# Side-chain swaps in a minibinder against F12P19.7

The target is F12P19.7, a protein from flowering plants (Mesangiospermae), and the sequence used here may be just one domain of it.

Target sequence: MFFQKAEWIKYLGTFTNSELKANAVYDAIKSNYVCLSKAAASLRSRFKPVVAWLEYKQGIWSFSKESYKLQYVTDAGGENIDSSITSNIYNVSDPEERDSFHAILCTLDVVIDQTNAPDTTEYTITTFLENINVVDDSCFGFVTNQSVWRYDKRALGPMTLDWNDGAISQPQLVLADLIEAFFPTGNYTTTYFRNLAKEEGVIKVGPEMCNRDISAPMEPIIVPCQ

Starting binder, 87 residues: MKNLLRLLKEVADILFENDEDFDEFLENMEDAYRNGDMSAEEMKEKLAELLKILAEFIIENPGKNPEYVEDQRKKMKKLRKLRYELR

Co-folded model of the target and the binder:
């Protein structure tokens, strides 16, 4: 799953002195992820927030069914939306499809909005709600609870997110973000996810912040875990 | 299996036929919680299940009646409010 992609670190170390360091990085990331997932499960709620990954394109909403995204939700202690009640797409210009889509949205506690925006810095909670095409949002738990998230907190450009390249090798950071999103404490600063409903902004990442010294030792970012 | 699910939906449809029966049902759930007969976690799970049932009523929408959709939506709003207050 996520760790299959992180195993590329081990592969790159196979022919160099770096094999032990690559294995140590992989093991540290895996250990941290497992610890965080276990901590999320031990929050001792038999109730899990209901979560969906949404995407909007020109009047049409869809739910993500990508298994790795669904796995993140489960590992972070949430519950994926029941796929038996969803269609592939919803055209919100059609009143019947809009009513069905809104009814499903009323069952959600947390939304992850992965809509691809022309300029992610201009994408706001107002943008999201206008695209939902709703008159009365009082049924939406994710609005009431202020839990609408996007993984565009760090952007290299208007359409280029740190999520696309950075998150693939740091699943423990993704998981920690989602744990905070699902069980907010206010004490963890997320890396990839911004809370759109709380009007958190996008951090623009400059070219120098994306420069990696390939010759420097790779040290994984470890999230404190009990 | 499917027969049990159909029965549960039929029972819910009867219980939620009018606003008075629905409000009484919610009050009984709240009383069970206040009396300690039901935990907050258990109540949140039941509210989530009821929300899903009402969403399925709207999706099926027999007769394609806008008033029916709005009536179910009002019930869902009451469930959301109760679920929020349990935080």
């Amino acid at each position: 799953m996520f760790f299959q992609k992180a195993e590329w670190i081990k592969y790159l170390g196979t022919f160099t002195n770096s094999e032990l360091k690559a294995n140590a990085v992989y093991d540290a990331i895996k250990s941290n992820y497992v610890c965080l997932s276990k901590a999320a499960a031990s929050l001792r709620s038999r109730f899990k927030p209901v979560v969906a990954w949404l995407e909007y394109k020109q009047g049409i909403w869809s739910f993500s069914k990508e298994s790795y995204k669904l796995q993140y939700v489960t590992d972070a202690g949430g519950e994926n939306i029941d796929s038996s009640i969803t269609s592939n797409i919803y055209n919100v210009s059609d009143p019947e499809e809009r009513d069905s889509f809104h009814a499903i949205l009323c069952t959600l506690d947390v939304v992850i909005d992965q809509t691809n925006a022309p300029d992610t810095t201009e994408y706001t909670i107002t943008t999201f709600l206008e695209n939902i095409n709703v008159v009365d949002d009082s049924c939406f738990g994710f609005v009431t609870n202020q839990s609408v998230w996007r993984y565009d907190k760090r952007a290299l450009g208007p359409m280029t997110l740190d999520w696309n390249d950075g998150a693939i090798s740091q699943p423990q950071l993704v998981l920690a973000d989602l744990i905070e999103a699902f069980f907010p404490t206010g004490n963890y600063t997320t890396t990839y996810f911004r809370n759109l409903a709380k009007e958190e902004g996008v951090i623009k990442v400059g070219p120098e912040m994306c420069n990696r010294d390939i010759s420097a030792p790779m040290e994984p970012i470890i999230v404190p875990c009990q | 299996m499917k027969n049990l699910l159909r029965l549960l939906k039929e029972v819910a449809d009867i219980l939620f036929e009018n606003d008075e029966d629905f409000d009484e049902f919610l009050e009984n759930m709240e009383d069970a919680y206040r009396n300690g007969d039901m935990s907050a976690e258990e109540m949140k799970e039941k509210l989530a299940e009821l929300l899903k049932i009402l969403a399925e009523f709207i999706i099926e929408n027999p007769g394609k009646n806008p008033e029916y959709v709005e009536d179910q939506r009002k019930k869902m709003k009451k469930l959301r409010k109760l679920r929020y207050e349990l935080r």

The site centers on the target's helical stretch from E96 to T107, flanked by F47, by D82 and I85, and by D109, D136 and C139. The binder faces it with helices 3 and 4. All structures and binding effects here are computed predictions, with no experimental measurements behind them.

Every swap is in the binder. Each variant is built on and compared with the template, meaning the best design so far.

## E to H at position 41, M to E at position 76

With H41 and E76, the variant ranks far lower and has no reliable pose. In the template, E41 rests against target S45 and M76 against target C106. Pushing a carboxylate into a greasy contact is plausibly costly, though the swaps cannot be separated.

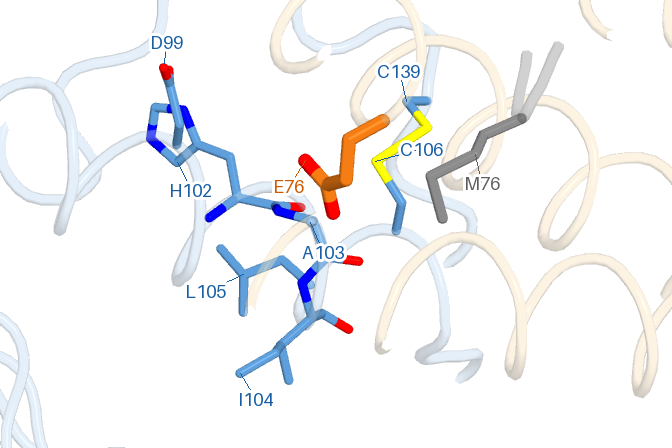
M to E at position 76, overlaid on the template pose near target A103 and C106, with the old side chain gray, the new one orange and target residues blue. In every panel, a dashed line is a polar contact in that particular model; the text counts only contacts that most of the models share.

## R to I at position 73, R to W at position 83

Replacing both arginines makes the modelled interaction much weaker. On helix 4, R73 contacts target C106 and hydrogen-bonds to the backbone of D136, whereas I73 reaches only D99. W83 still lies against target F47 but cannot make the salt bridge to D109. New contacts elsewhere apparently fail to compensate.

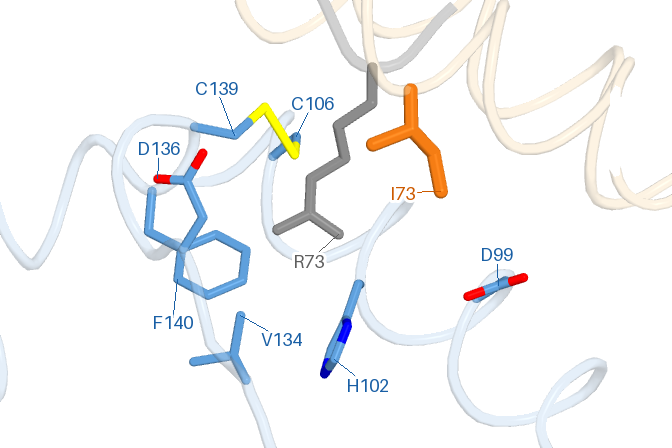
R to I at position 73, with target D99, C106 and D136.

## A to S at position 32, I to V at position 58

S32 and V58 leave the ranking essentially level, so the template stays. Position 32, on helix 2, has no stable target contact either way. On helix 3, valine touches target D99 and A103 just as isoleucine does, so the extra carbon seems dispensable.

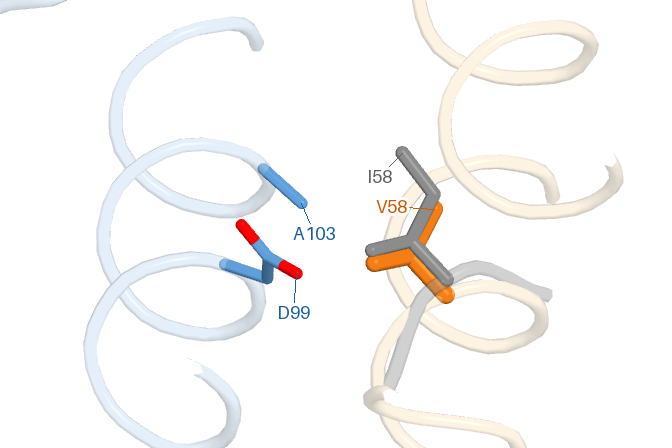
I to V at position 58, beside target D99 and A103.

## K to R at position 44, M to A at position 76

The R44 and A76 variant falls far below the template, and its placement is uncertain. K44 originally lies against target F47, and arginine preserves its length and charge approximately. Alanine removes most of the side chain covering target C106, which makes it the likelier culprit.

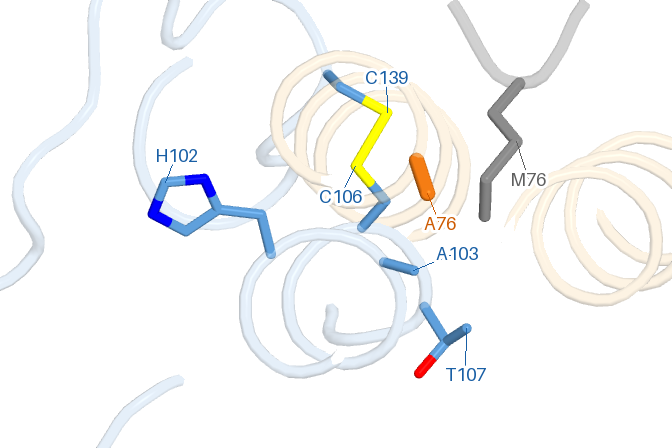
M to A at position 76, overlaid on the template pose near target C106 and T107.

## I to Y at position 58, K to R at position 77

Combining Y58 with R77 ranks much lower, without a dependable pose. Tyrosine may be too large where I58 meets target D99 and A103. Arginine could also disturb the way K77 pairs with target D136 and leans on C139.

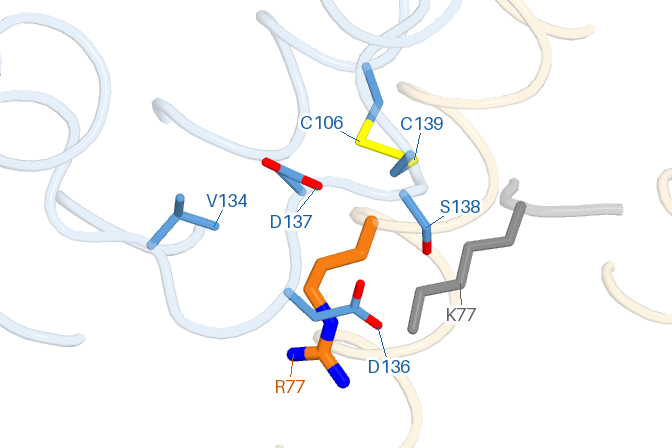
K to R at position 77, overlaid on the template pose near target D136 and C139.

## E to R at position 41, K to E at position 52

Reversing these two charges sharply weakens the modelled interaction, and no clear pose emerges. Helix 3's K52 normally contacts target I85 and forms a salt bridge with D82, which glutamate would be expected to repel. Losing E41 beside target S45 may contribute.

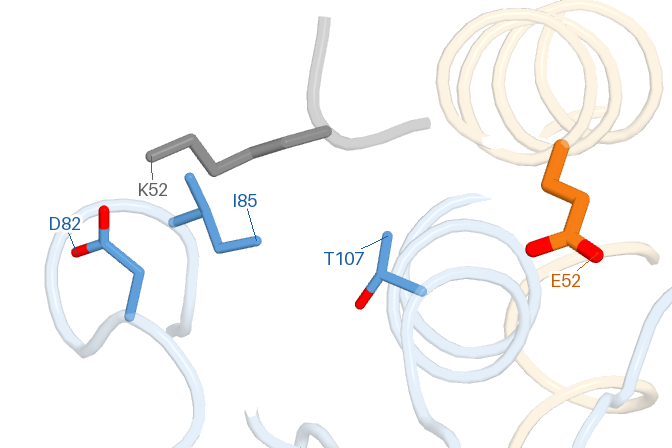
K to E at position 52, overlaid on the template pose near target D82 and I85.

## E to K at position 45, R to P at position 73

K45 with P73 ranks far lower and cannot be placed reliably. Lysine puts a positive charge where binder E45 meets target R46. Proline gives up R73's contacts with target C106 and D136 and, lacking a backbone NH, may distort helix 4.

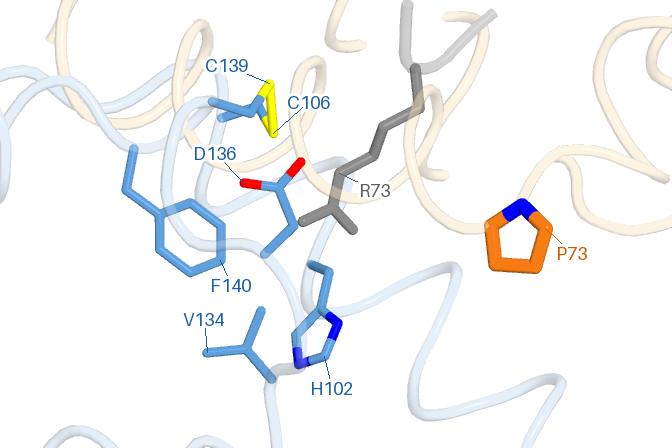
R to P at position 73, overlaid on the template pose near target C106 and D136.

## L to P at position 51, I to V at position 58

The modelled interaction is much weaker with P51 and V58. L51 only grazes target C106 and T107, and proline just brushes T107. V58 keeps target A103, but the salt bridges from binder K64 to target E96 and binder K77 to target D136 disappear. Since valine was tolerated earlier, proline straining helix 3 is the likely cause.

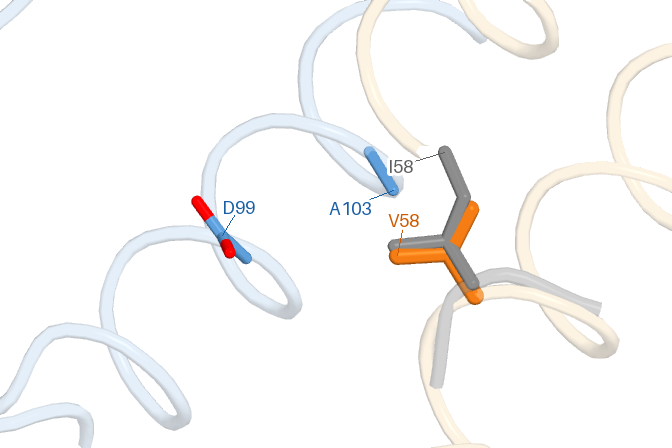
I to V at position 58, with target D99 and A103.

## I to W at position 58, R to G at position 73

W58 and G73 together rank far lower, leaving the pose unresolved. Tryptophan may crowd target D99 and A103, where I58 fits. Glycine removes the side chain that reaches target C106 and D136, and it tends to loosen helices.

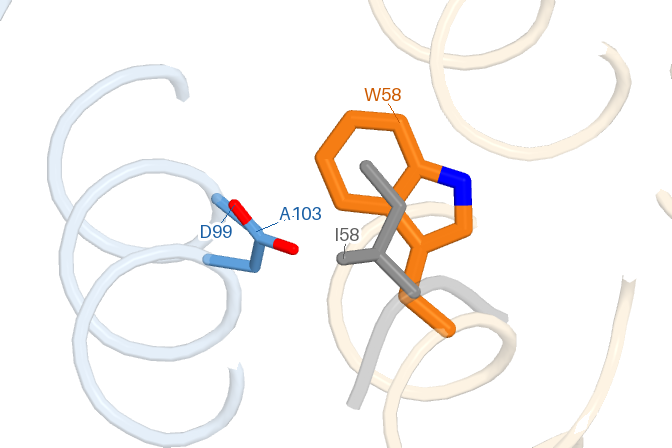
I to W at position 58, overlaid on the template pose near target D99 and A103.

## K to R at position 44, P to A at position 62

With R44 and A62, the modelled interaction gets stronger, and this variant becomes the template. R44 keeps the contact with target F47 and adds a hydrogen bond to the backbone of R46. In the loop, A62 settles against target E96, where proline had no lasting contact, while binder K64 loses its salt bridge to that residue.

Either swap could supply the gain. Arginine's presence here also strengthens the suspicion that A76 caused the earlier drop.

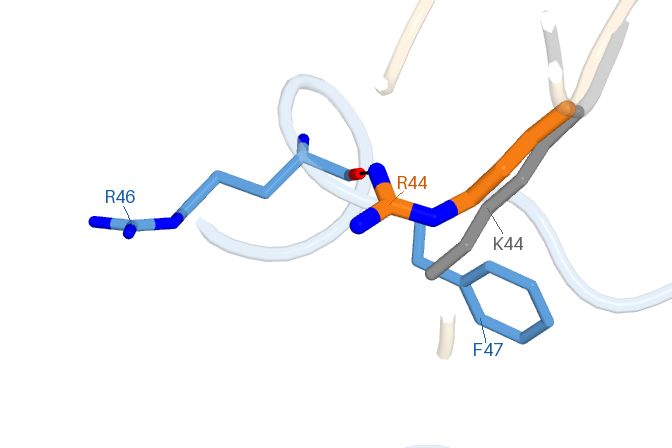
K to R at position 44, beside target R46 and F47.

## K to L at position 52, A to L at position 55

The two leucines send the ranking far down, with no trustworthy pose. L52 cannot reproduce lysine's salt bridge to target D82. A55 sits directly against target A103, where leucine may hold the helices apart.

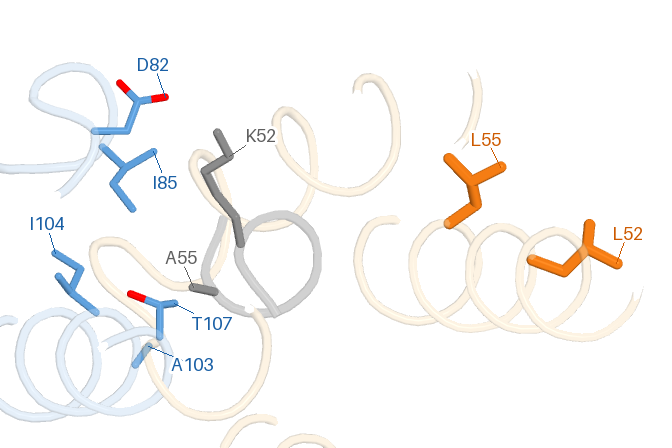
K to L at position 52 and A to L at position 55, overlaid on the template pose near target D82, I85 and A103.

## G to V at position 63, R to K at position 73

V63 plus K73 ranks much lower, and the binder's position is uncertain. G63 hardly touches target E96, but its loop may need glycine's flexibility. Lysine keeps R73's charge, yet might miss its hydrogen bond to the target's D136 backbone.

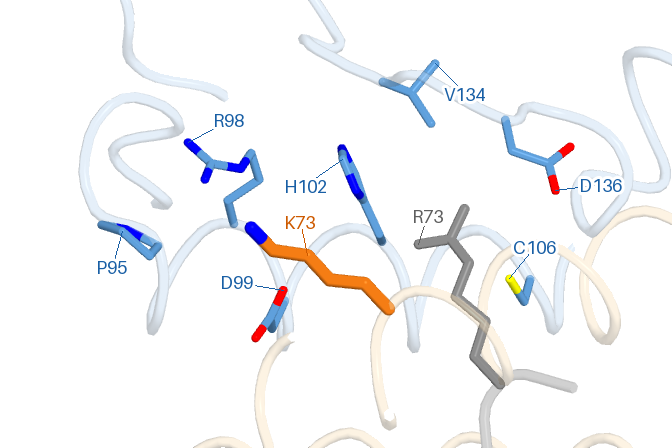
R to K at position 73, overlaid on the template pose near target H102 and D136.

## L to M at position 51, R to K at position 80

M51 and K80 rank about even with the template, which is retained. Methionine touches target T107 more lightly than leucine does. K80 preserves arginine's salt bridge to target D109, backbone hydrogen bond to C106 and contact with C139, and adds a bond to the L108 backbone. Either long cation seems to fit here.

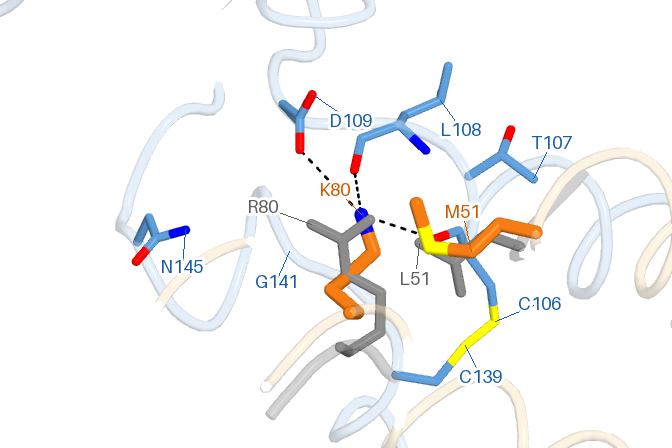
R to K at position 80 and L to M at position 51, with target C106, T107, L108 and D109.

## E to Q at position 41, A to W at position 55

Introducing Q41 and W55 greatly weakens the modelled interaction, and no convincing pose remains. E41 only skims target S45 in this template. The more obvious problem is a large indole replacing the methyl that fits against target A103.

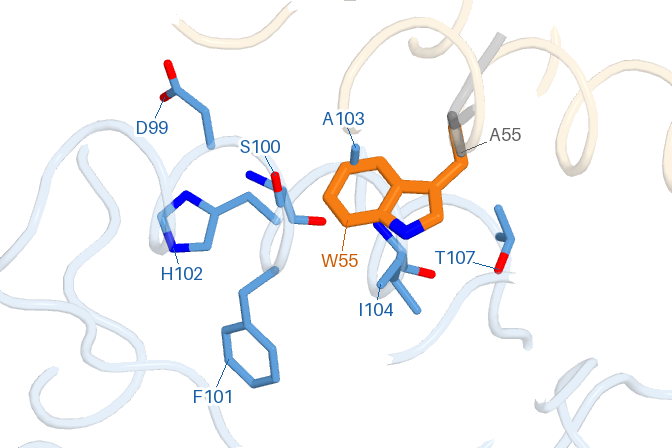
A to W at position 55, overlaid on the template pose near target A103 and I104.

## E to V at position 30, R to F at position 73

The variant carrying V30 and F73 ranks higher and takes over as the template. F73 gives up arginine's hydrogen bond to the target's D136 backbone and lies across D99, H102, A103 and C106. A flat ring plausibly covers this helical surface better than arginine or the shorter isoleucine. Position 30, on helix 2, has no steady target contact before or after, though an indirect contribution remains possible.

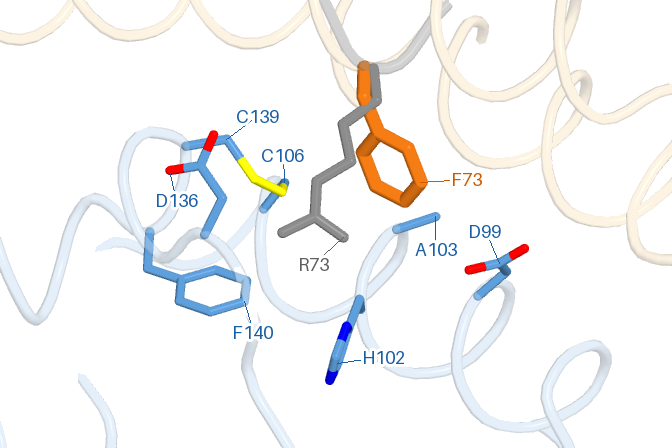
R to F at position 73, with target D99, H102, A103 and C106.

## M to L at position 76, R to K at position 80

L76 with K80 ranks far lower. Leucine keeps methionine's contact with target C106 and adds C139, while K80 holds target D109 but loses C139. Elsewhere, binder K77 loses its salt bridge to target D136, and binder L51 slips off target T107. K80 was tolerated on the previous template, so branched leucine may be shifting the fit, although the pairing could matter too.

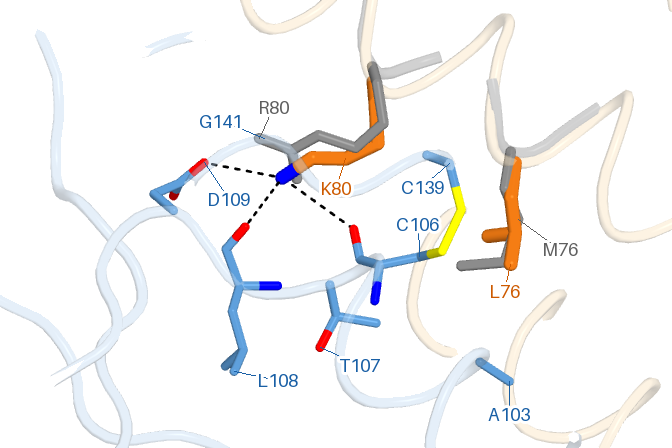
R to K at position 80 and M to L at position 76, with target C106, D109 and C139.

## R to L at position 80, Y to W at position 84

With L80 and W84, the modelled interaction gets far weaker and the pose is unreliable. Leucine can make neither R80's salt bridge to target D109 nor its hydrogen bond to the C106 backbone. Tryptophan may also fit poorly where Y84 meets target T144 and N145.

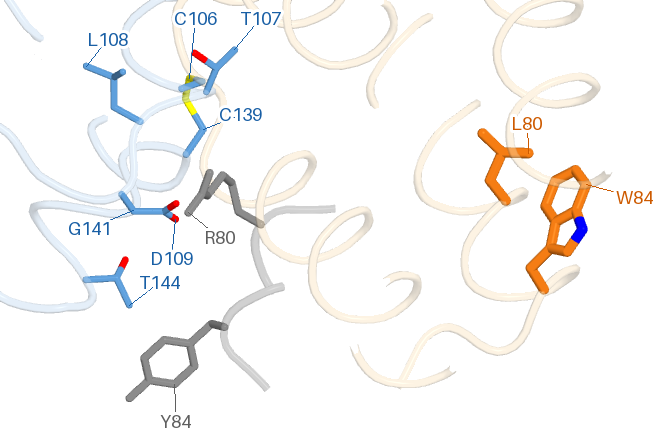
R to L at position 80 and Y to W at position 84, overlaid on the template pose near target C106, D109 and T144.

## K to Y at position 46, I to V at position 58

Y46 and V58 make no appreciable difference to the ranking, and the template stands. Neither residue at binder position 46 engages the target consistently. V58 keeps isoleucine's contact with target A103 and also touches D99, again suggesting that either side chain fits.

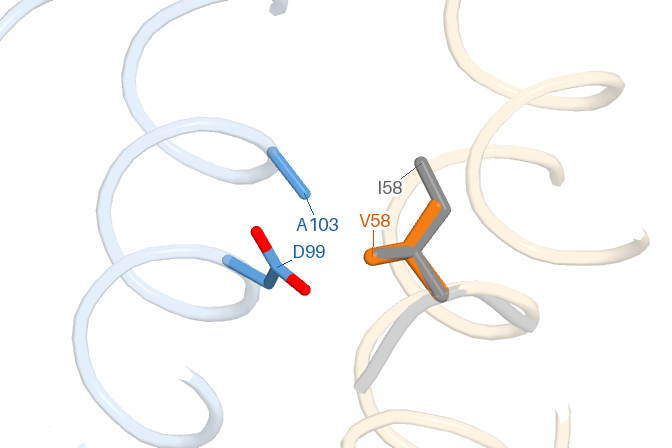
I to V at position 58, next to target D99 and A103.

## The final design and what the target favors

The best design carries four swaps: E to V at position 30, K to R at position 44, P to A at position 62 and R to F at position 73. It ranks far higher than the start, with a confidently predicted interface.

Final sequence: MKNLLRLLKEVADILFENDEDFDEFLENMVDAYRNGDMSAEEMREKLAELLKILAEFIIENAGKNPEYVEDQFKKMKKLRKLRYELR

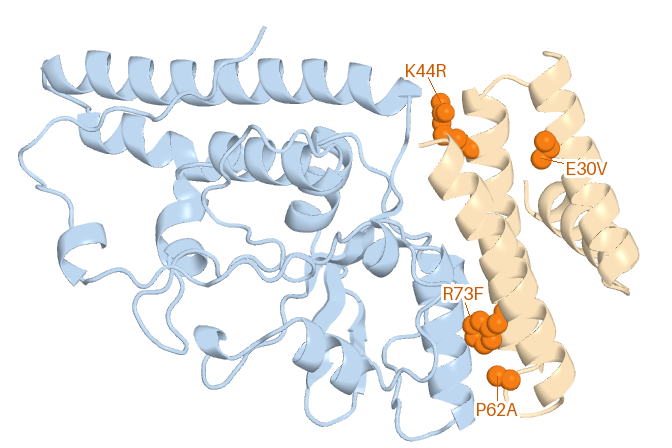
The whole final complex, with the target pale blue, the binder pale orange and side chains that differ from the start as orange spheres.

Because swaps came in pairs, single-position preferences are inferences. Along the target's central helix, the predictions favor closely fitted nonpolar binder residues: alanine at 55 and isoleucine or valine at 58 against A103, phenylalanine at 73 across D99 to C106, and methionine at 76 on C106.

Around that core, they favor long positive side chains. Binder K52 pairs with target D82, K77 with D136, and R80 and R83 with D109, with lysine at 80 tolerated in one setting. At the edges, the favored binder has R44 against target F47 and A62 against target E96.

The predictions argue against bulk at 55 or 58, proline or glycine at the helical positions tried, replacing M76 with glutamate, alanine or leucine, and removing the positive charges facing target D82 and D109.